Scientist: The binder, a nanobody, covers a surface of the target built mostly from loops: an acidic patch on one side, a proline-rich stretch with a lysine near the chain's C-terminal end on the other, and a few basic residues around the edges. The target is a cysteine dioxygenase from Betaproteobacteria, and the sequence may be just one of its domains.
Target: MREPTPELVARRRELVEATMTRVRAIEKQHGPTREALEAIKNELLALARERDVFLTTEFKPAKRGTFKDFVAYRLNEEDGTGRAMYLSLALPGKSSPPHNHKNWAVLVGLVGAEENRLYEVDESGSFRQRDAIMVGQGVGVALMGDDIHSIHVQGVGDEPVWQLRFYERPLEDQVDREQFDPGTGKREMFPPNPNVKPS
Starting binder: EVQLVESGGGLVQAGGSLRLSCAASGSTFRVYRSRWYRQAPGKQRELVASISNKGKTVYVDSVKGRFTISRDNAENTLYLQMNSLKPEDTAVYYCWDLRRDSEQGFYWGQGTQVTVSS

Predicted starting complex, target first:
């Protein structure tokens, strides 16, 4: 793990903002379709290949047992559009309930692995897993606003799993996202994790 | 624990002005960034304005030129001056703080209602 230099930090910011520009262009031209989200995922995967600008001592995991073992660091400058990119660290053993975001999202792996389970609700309200994707280096998942997933962070000990995350709206804005009871399909509010920090 | 309390909301005629305040209590942690959000019935909560600890401001297009965000760090208070109000500005307004060194990164206020009549 390297110490940041002003040059490395400047390079990271340049890469992040270039990716923001390309993502906004894709969305503007094609709208937020599943095909567009796959293209956006490919842009994030390309950014994630620049691992050295992200894997620095600037970014520390949450202390185990706090904030559900999760932290997200905001990477891009605010510009009024709401589009937000984060570098997240999560500890092995963390999981979430099945939930949506009420906006589109793209997650790509940087270090370690996170199983993303994908769900659907049938006409009877029965809730079922329909797929799983192991998000890791070179792999991501794109989610439409009503898509339902849960996360299951892999690994042993306290070695954090690192991801780039891109949201249509900042994580902190997602106060209306929902979680789902697997037995009943019942929805309830799923407030965002408050452990969000500047980079 | 940080508590954020909004005040200054109310009923105002179109074209009028209101000044919202958000007082923070319960913590001495320095604010890194503050924001105002609003939520109209049936809509998602949306950003209105943001101000950094260095004073840089960001506004959504629909309020640029009409609203001004400011912060008094000595009084630990965030403000939103709202001029030339329109019926479309009717919403519950929420303040939000990001604190650099607290265990919990960000905090929400409980909201204050703004109603702009035509």
């Amino acid at each position: 793990m390297r110490e940041p230099t002003p040059e490395l930090v400047a390079r990271r910011r340049e890469l992040v903002e270039a990716t923001m520009t390309r993502v906004r262009a894709i969305e503007k031209q094609h709208g937020p379709t599943r095909e567009a989200l796959e293209a956006i995922k490919n842009e994030l995967l390309a950014l994630a290949r620049e691992r050295d600008v992200f894997l620095t001592t600037e970014f520390k995991p949450a202390k185990r047992g706090t904030f559900k073992d999760f932290v997200a660091y905001r990477l891009n400058e605010e510009d009024g559009t709401g589009r937000a990119m984060y570098l997240s660290l999560a500890l092995p053993g963390k999981s979430s309930p099945p939930h949506n975001h009420k906006n589109w999202a793209v997650l790509v792996g940087l270090v370690g692995a996170e199983e993303n389970r994908l769900y659907e609700v049938d006409e009877s309200g029965s809730f079922r897993q329909r797929d799983a994707i192991m998000v890791g280096q070179g792999v991501g998942v794109a989610l439409m606003g009503d898509d339902i997933h849960s996360i299951h962070v892999q690994g042993v000990g306290d070695e954090p799993v690192w991801q780039l995350r891109f949201y249509e709206r900042p994580l902190e804005d997602q106060v209306d996202r929902e979680q789902f009871d697997p037995g009943t399909g019942k929805r309830e509010m799923f407030p965002p994790n408050p452990n969000v920090k500047p980079s | 624990e940080v508590q954020l309390v909004e005040s200054g909301g109310g009923l105002v005629q179109a074209g009028g002005s209101l000044r919202l305040s958000c007082a923070a209590s319960g913590s001495t942690f320095r604010v890194y960034r503050s924001r105002w959000y609003r939520q109209a019935p049936g809509k998602q909560r949306e950003l209105v304005a943001s101000i950094s600890n260095k004073g840089k401001t960001v506004y959504v297009d629909s309020v640029k030129g009409r609203f001004t965000i400011s912060r008094d760090n000595a009084e630990n208070t965030l403000y939103l001056q709202m001029n030339s109000l329109k019926p479309e500005d009717t919403a519950v307004y929420y303040c939000w703080d990001l604190r650099r060194d607290s265990e919990q990164g960000f905090y929400w206020g409980q909201g204050t209602q703004v109603t702009v009549s035509s």
How does the starting binder sit there?

Colleague: Everything here, structures and binding outcomes alike, is computed; none of it has been measured. Numbering simply runs along each chain. In the starting model, the binder's R33 and R35, both in CDR1, form salt bridges with the target's E78, and R35 also reaches E172. F106, in CDR3, packs among the target's E172, N193, P194 and V196. Framework residue Q44 bonds with the target's K102, R169 and D176.

Scientist: Trial 1 is R99Y, in CDR3. The arginine has no steady contact with the target. True or false: the mutation would cost the binder some of its predicted binding?

Colleague: False; it is predicted to gain binding, so R99Y becomes the current lead. Y99 itself only grazes the target's P198, but its neighbors L98 and R100 now pack against that proline, and the backbone of S102 hydrogen-bonds to K197. An aromatic ring may suit a proline-rich surface, though so light a touch makes that tentative.

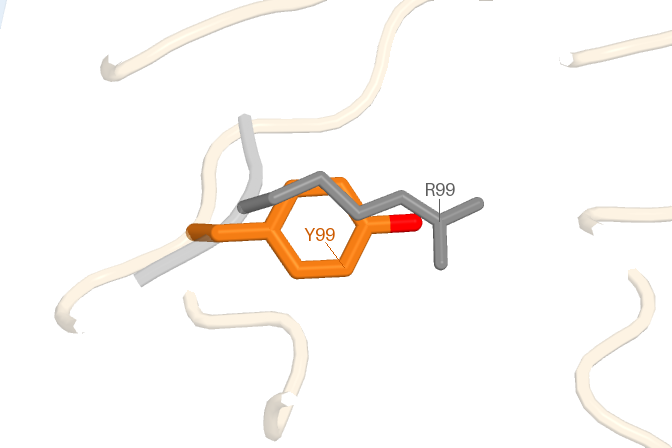
Close-up of R99Y, with the old side chain gray, the new one orange and the target blue; no target residue is close enough to be drawn. Dashes in these pictures mark polar contacts in a single prediction; the text counts only contacts that most of the models share.

Scientist: Trial 2 pairs V58I, in CDR2, with F106A. V58 lightly touches the target's E78, D79 and G80. F106 packs on E172, N193, P194 and V196, and shares a backbone hydrogen bond with P194. Does this variant lose predicted affinity?

Colleague: Yes, a large loss is predicted, and the current lead stays. The model can't place this variant reliably, so there are no new contacts to read. Alanine is far smaller than phenylalanine and probably leaves the pocket underfilled, but this trial can't separate the two mutations.

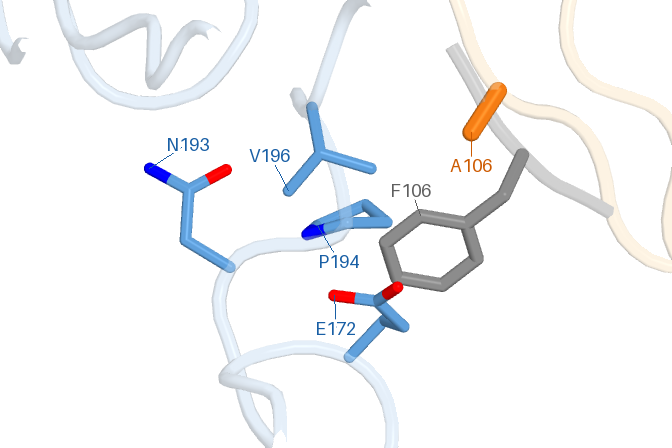
Close-up of F106A, with the target's E172, N193, P194 and V196 drawn.

Scientist: Trial 3 is S52T, in CDR2, where the serine makes no steady contact. Tell me if it compromises predicted binding.

Colleague: No, predicted binding is intact: about the same as the current lead, which isn't replaced. T52 has no steady contact either. The two residues are both small and polar, so a small effect is unsurprising.

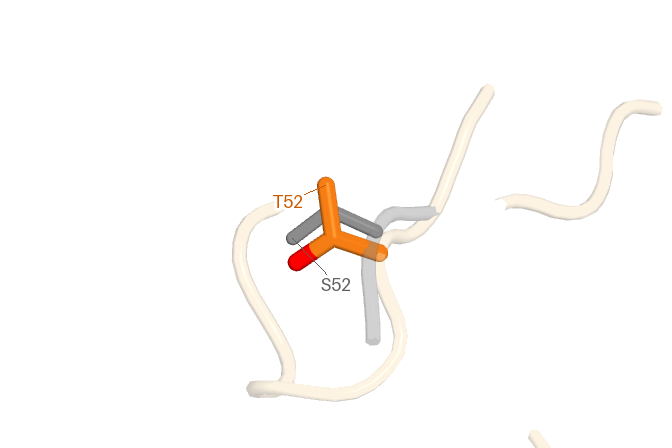
Close-up of S52T; no target residue is close enough to be drawn.

Scientist: Trial 4 is F106L. The phenylalanine still has its packing on E172, N193, P194 and V196, and its backbone pairing with P194. Is the variant predicted to bind better or worse than the current lead?

Colleague: Much worse, so the current lead stays. Again the binder has no dependable placement. Leucine is greasy but not aromatic, which suggests that hydrophobicity alone isn't enough at 106.

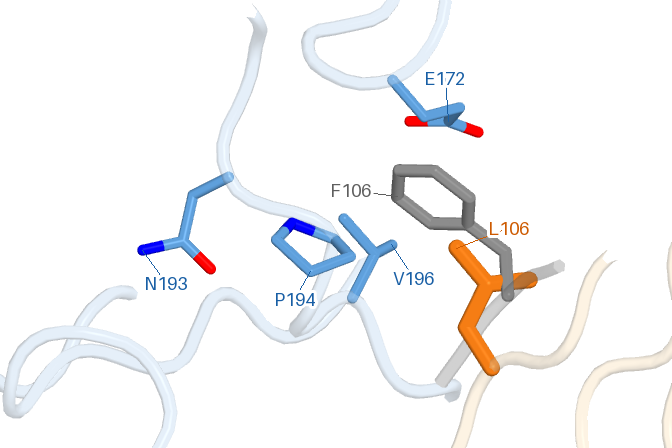
Close-up of F106L, with the target's E172, N193, P194 and V196 drawn.

Scientist: Trial 5 is R30P, in CDR1, at an arginine with no steady target contact. True or false: it would cost the binder some predicted binding?

Colleague: False; a gain is predicted, and R30P joins R99Y in the current lead. P30 doesn't touch the target steadily either, so the contacts don't explain the improvement.

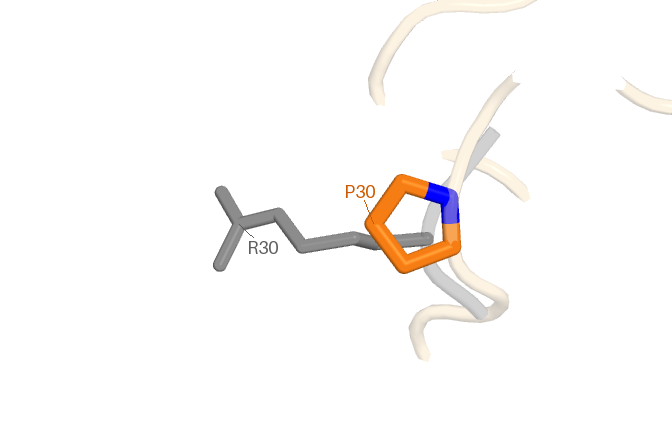
Close-up of R30P; no target residue is close enough to be drawn.

Scientist: Trial 6 changes two CDR3 residues, L98Y and R100E. Both old side chains pack on the target's P198. Does the variant lose predicted affinity?

Colleague: No, it gains, and by a large margin; both mutations go into the current lead. Y98 packs on K197 and P198 and hydrogen-bonds to K197, while E100 has no steady contact. Nearby, Y32 now packs on S199, and R33 packs on P198 and bonds to the backbone of S199. E103 and Q104 let go of F67, and Q104 also leaves P194. Tyrosine, both aromatic and polar, plausibly suits a proline beside a lysine, but the mutations came together, so neither earns the credit alone.

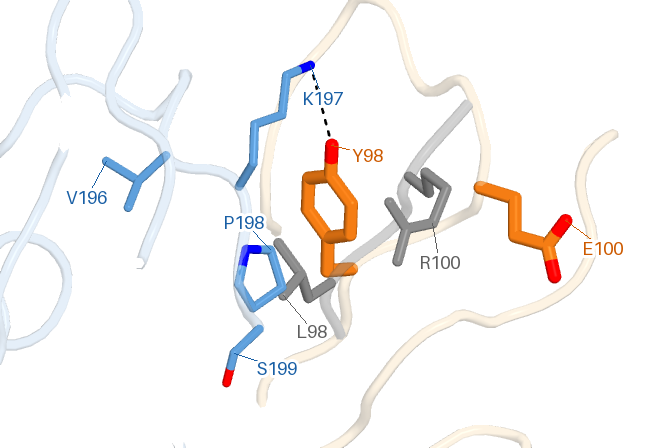
Close-up of L98Y and R100E, with the target's V196, K197, P198 and S199 drawn.

Scientist: Trial 7 is G105M, in CDR3. The glycine only brushes the target's F67 and P194. Tell me if this compromises predicted binding.

Colleague: Yes, severely, and the current lead stays. M105 does pack on F67, but Y98 loses its hydrogen bond to K197 and F106 loses its backbone pairing with P194. The bulkier side chain probably disturbs its neighbors more than its own contact repays.

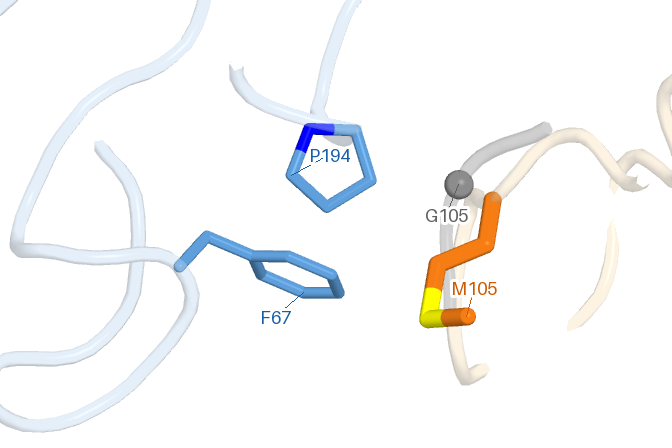
Close-up of G105M, with the target's F67 and P194 drawn.

Scientist: Trial 8 combines Y98L with F106A. Y98 holds K197 and P198; F106 holds E172, N193, P194 and V196. Better or worse than the current lead, by prediction?

Colleague: Much worse; the current lead stays. The model settles on no trustworthy arrangement. Both mutations remove an aromatic ring, which may be the trouble, but their shares can't be told apart here.

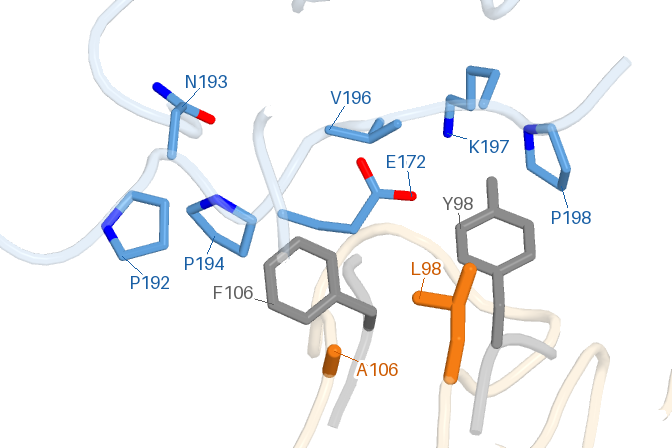
Close-up of Y98L and F106A, with the target's E172, P192, N193, P194, V196, K197 and P198 drawn.

Scientist: Trial 9 is R33I with S102R. R33 has a salt bridge with the target's E78, packs on E78 and P198, and bonds to the backbone of S199. S102, in CDR3, lies lightly against K197. True or false: the pair would cost predicted binding?

Colleague: True, a large loss is predicted, and neither mutation is kept. No reliable pose comes out. Isoleucine can't pair with E78's negative charge, a likely problem, but S102R also puts a positive charge near a lysine, so the blame can't be divided.

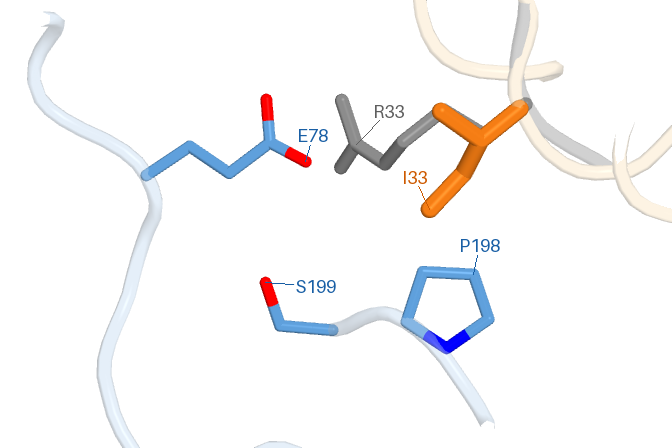
Close-up of R33I, laid onto the earlier design's pose, with the target's E78, P198 and S199 drawn.

Scientist: Trial 10 is G105A, replacing the glycine that lightly touches F67 and P194. Does the variant lose predicted affinity?

Colleague: Yes, a plain loss, though not put among the largest. The current lead stays. A105 packs on F67, as does E103, yet Y98's bond to K197 and F106's backbone pairing with P194 both disappear. Even one small methyl group seems unwelcome here.

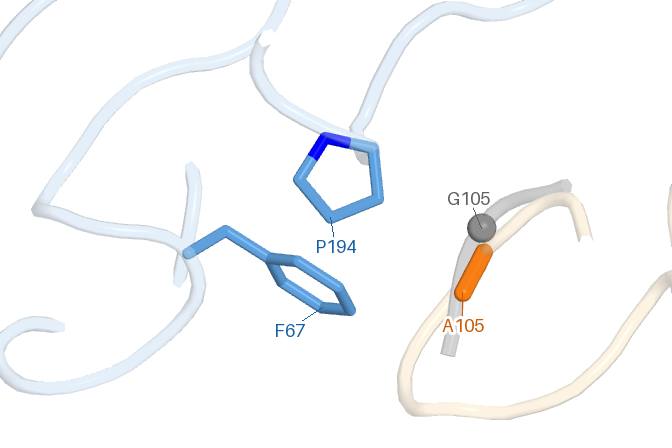
Close-up of G105A, with the target's F67 and P194 drawn.

Scientist: Trial 11 is Y32M, in CDR1, with V58N. Y32 packs on the target's P198 and S199; V58 packs on E78 and D79. Tell me if this compromises predicted binding.

Colleague: Yes, heavily; the current lead is unchanged. M32 has no steady contact. N58 still packs on E78 and bonds to its backbone, but V60 loses G80 and F106 loses its backbone pairing with P194. Losing the tyrosine's packing may matter, though the two mutations aren't separated.

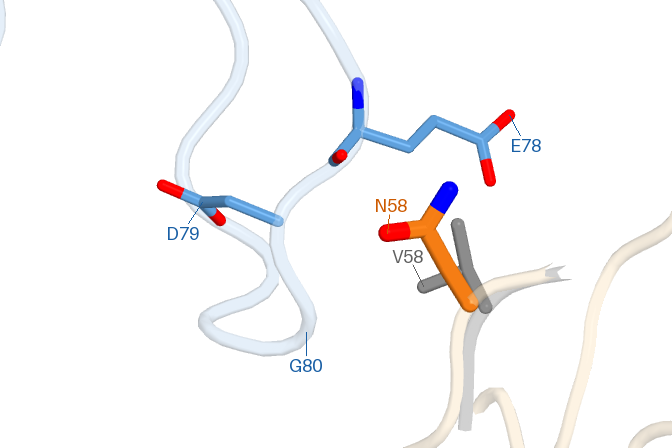
Close-up of V58N, with the target's E78, D79 and G80 drawn.

Scientist: Trial 12 is Y98L with F106P. The old residues are the tyrosine on K197 and P198 and the phenylalanine on E172, N193, P194 and V196. Is it predicted to be better or worse than the current lead?

Colleague: Much worse, and the current lead stays. The variant can't be placed with confidence. Proline is no aromatic substitute for F106, which probably contributes, but Y98L is again in the mix.

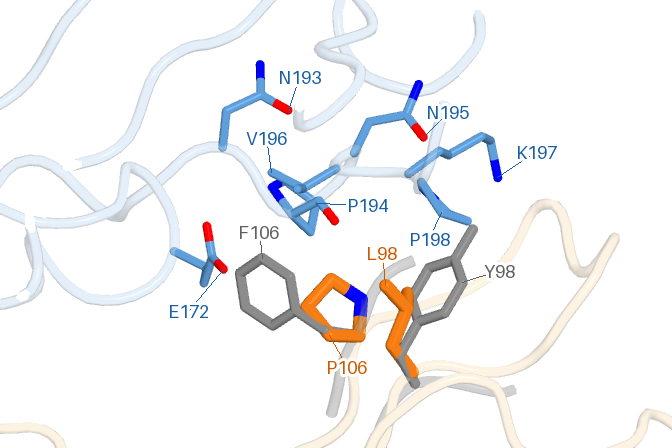
Close-up of Y98L and F106P, with the target's E172, N193, P194, N195, V196, K197 and P198 drawn.

Scientist: Trial 13 is G105D, at the glycine near F67 and P194. True or false: it would cost some predicted binding?

Colleague: True, and the loss is large; the current lead stays. That is despite D105 forming a salt bridge with K197, packing on N195 and K197, and bonding to the backbone of V196. E103 and Q104 gain contacts too. Against that, Y98 loses its bond to K197, Y32 leaves S199 and W96 leaves P198. The new charge pair probably comes at its neighbors' expense.

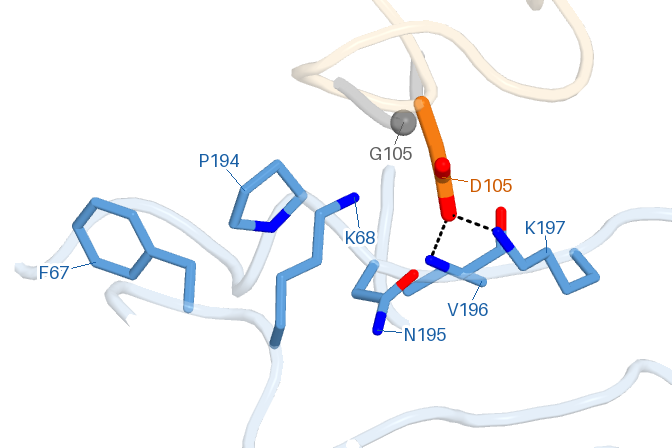
Close-up of G105D, with the target's F67, K68, P194, N195, V196 and K197 drawn.

Scientist: Trial 14 is R35Q, in CDR1. R35 has salt bridges with the target's E78 and E172, although it also sits near the like-charged R74. Does the variant lose predicted affinity?

Colleague: Yes, a great deal, so the current lead stays. The pose is no longer dependable. Glutamine is polar but uncharged, so the likely cost is the pairing with two acidic residues.

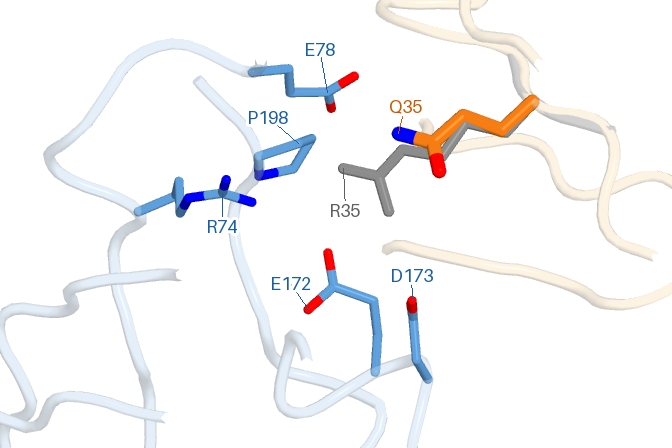
Close-up of R35Q, laid onto the earlier design's pose, with the target's R74, E78, E172, D173 and P198 drawn.

Scientist: Trial 15 is Y32H, replacing the tyrosine that packs on P198 and S199. Tell me if it compromises predicted binding.

Colleague: No, it holds at about the same level, and the current lead isn't replaced. H32 gives up the packing but bonds to the backbone of S199, perhaps a fair exchange by a side chain that is also aromatic and polar.

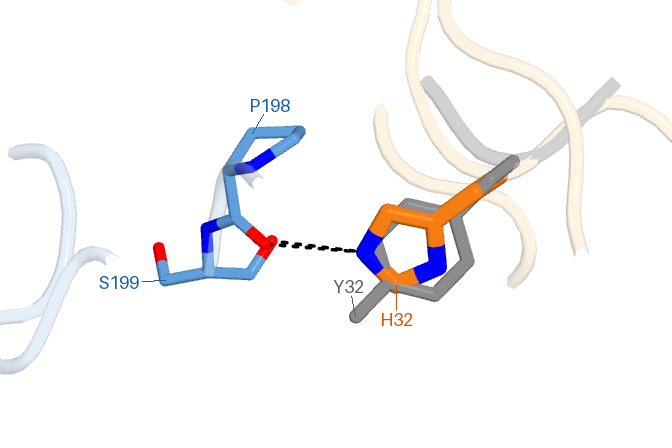
Close-up of Y32H, with the target's P198 and S199 drawn.

Scientist: Trial 16 is F106A by itself, against the same contacts with E172, N193, P194 and V196. Better or worse than the current lead, by prediction?

Colleague: Much worse; the current lead stays. A106 has no steady contact, and W96 loses its packing on E172. With no partner mutation this time, the predicted loss belongs to F106A, probably because alanine lacks the ring's bulk.

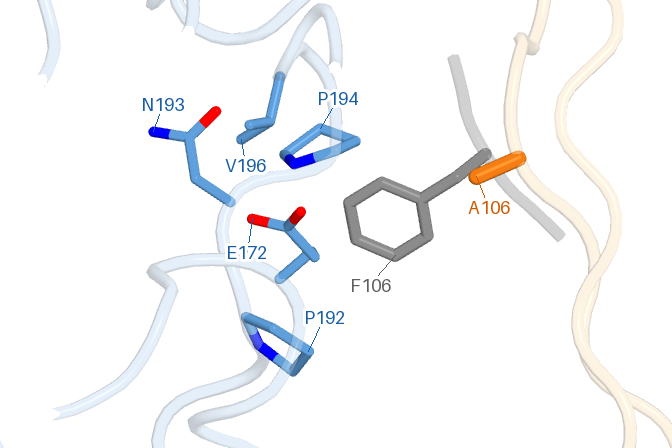
Close-up of F106A, with the target's E172, P192, N193, P194 and V196 drawn.

Scientist: Trial 17 is S102L with G105W. S102 lightly touches K197, and G105 lightly touches F67 and P194. True or false: the pair would cost predicted binding?

Colleague: True, by a wide margin, and the current lead stands. L102 has no steady contact and W105 adds nothing beyond the glycine's light touch. Y98 loses K197, Y32 loses S199, and F106 loses its backbone pairing. Bulk at 105 is a likely culprit, but S102L could share the blame.

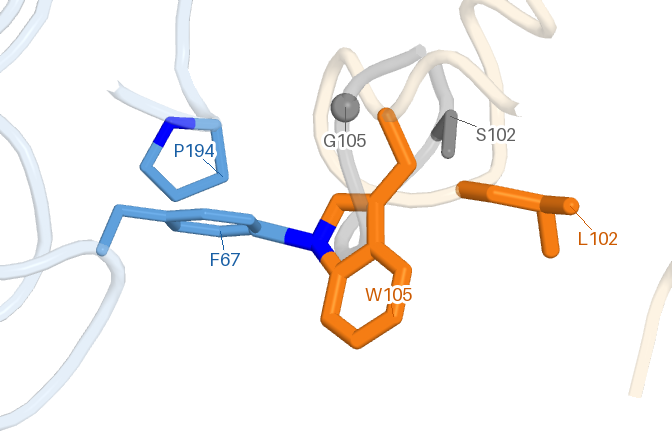
Close-up of S102L and G105W, with the target's F67 and P194 drawn.

Scientist: Which design comes out best overall?

Colleague: The one from trial 6, carrying R30P, L98Y, R99Y and R100E. It is predicted to bind far better than the starting binder.
Final binder: EVQLVESGGGLVQAGGSLRLSCAASGSTFPVYRSRWYRQAPGKQRELVASISNKGKTVYVDSVKGRFTISRDNAENTLYLQMNSLKPEDTAVYYCWDYYEDSEQGFYWGQGTQVTVSS

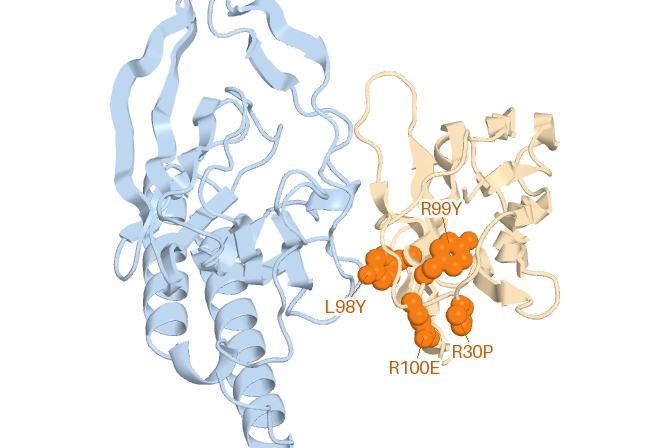
The whole final complex, with the target pale blue, the binder pale orange and the side chains that differ from the start shown as orange spheres.

Scientist: So what does this target want from a binder?

Colleague: The predictions favor an aromatic anchor at 106, set among E172, N193, P194 and V196. Alanine alone and leucine alone both fail there, and proline fails alongside Y98L. They also favor a positive charge at 35, facing E78 and E172. Arginine at 33 looks valuable for the same reason, but it was only tested together with S102R.

At 105, keep glycine. Alanine, methionine and aspartate each lose predicted binding, as does tryptophan alongside S102L, and in all four variants Y98 lets go of K197. A new contact there, even a salt bridge, doesn't make up for it.

Tyrosine at 98 suits K197 and P198, though its gain arrived with R100E and its removal was only tried with F106 mutations. At 32, tyrosine and histidine look interchangeable; methionine is doubtful, having been tried only with V58N. Positions 30 and 99 improved without strong contacts of their own, and 52 accepts a similar residue. Y37, Q44, R45 and W108 also touch the target, but no trial tests them.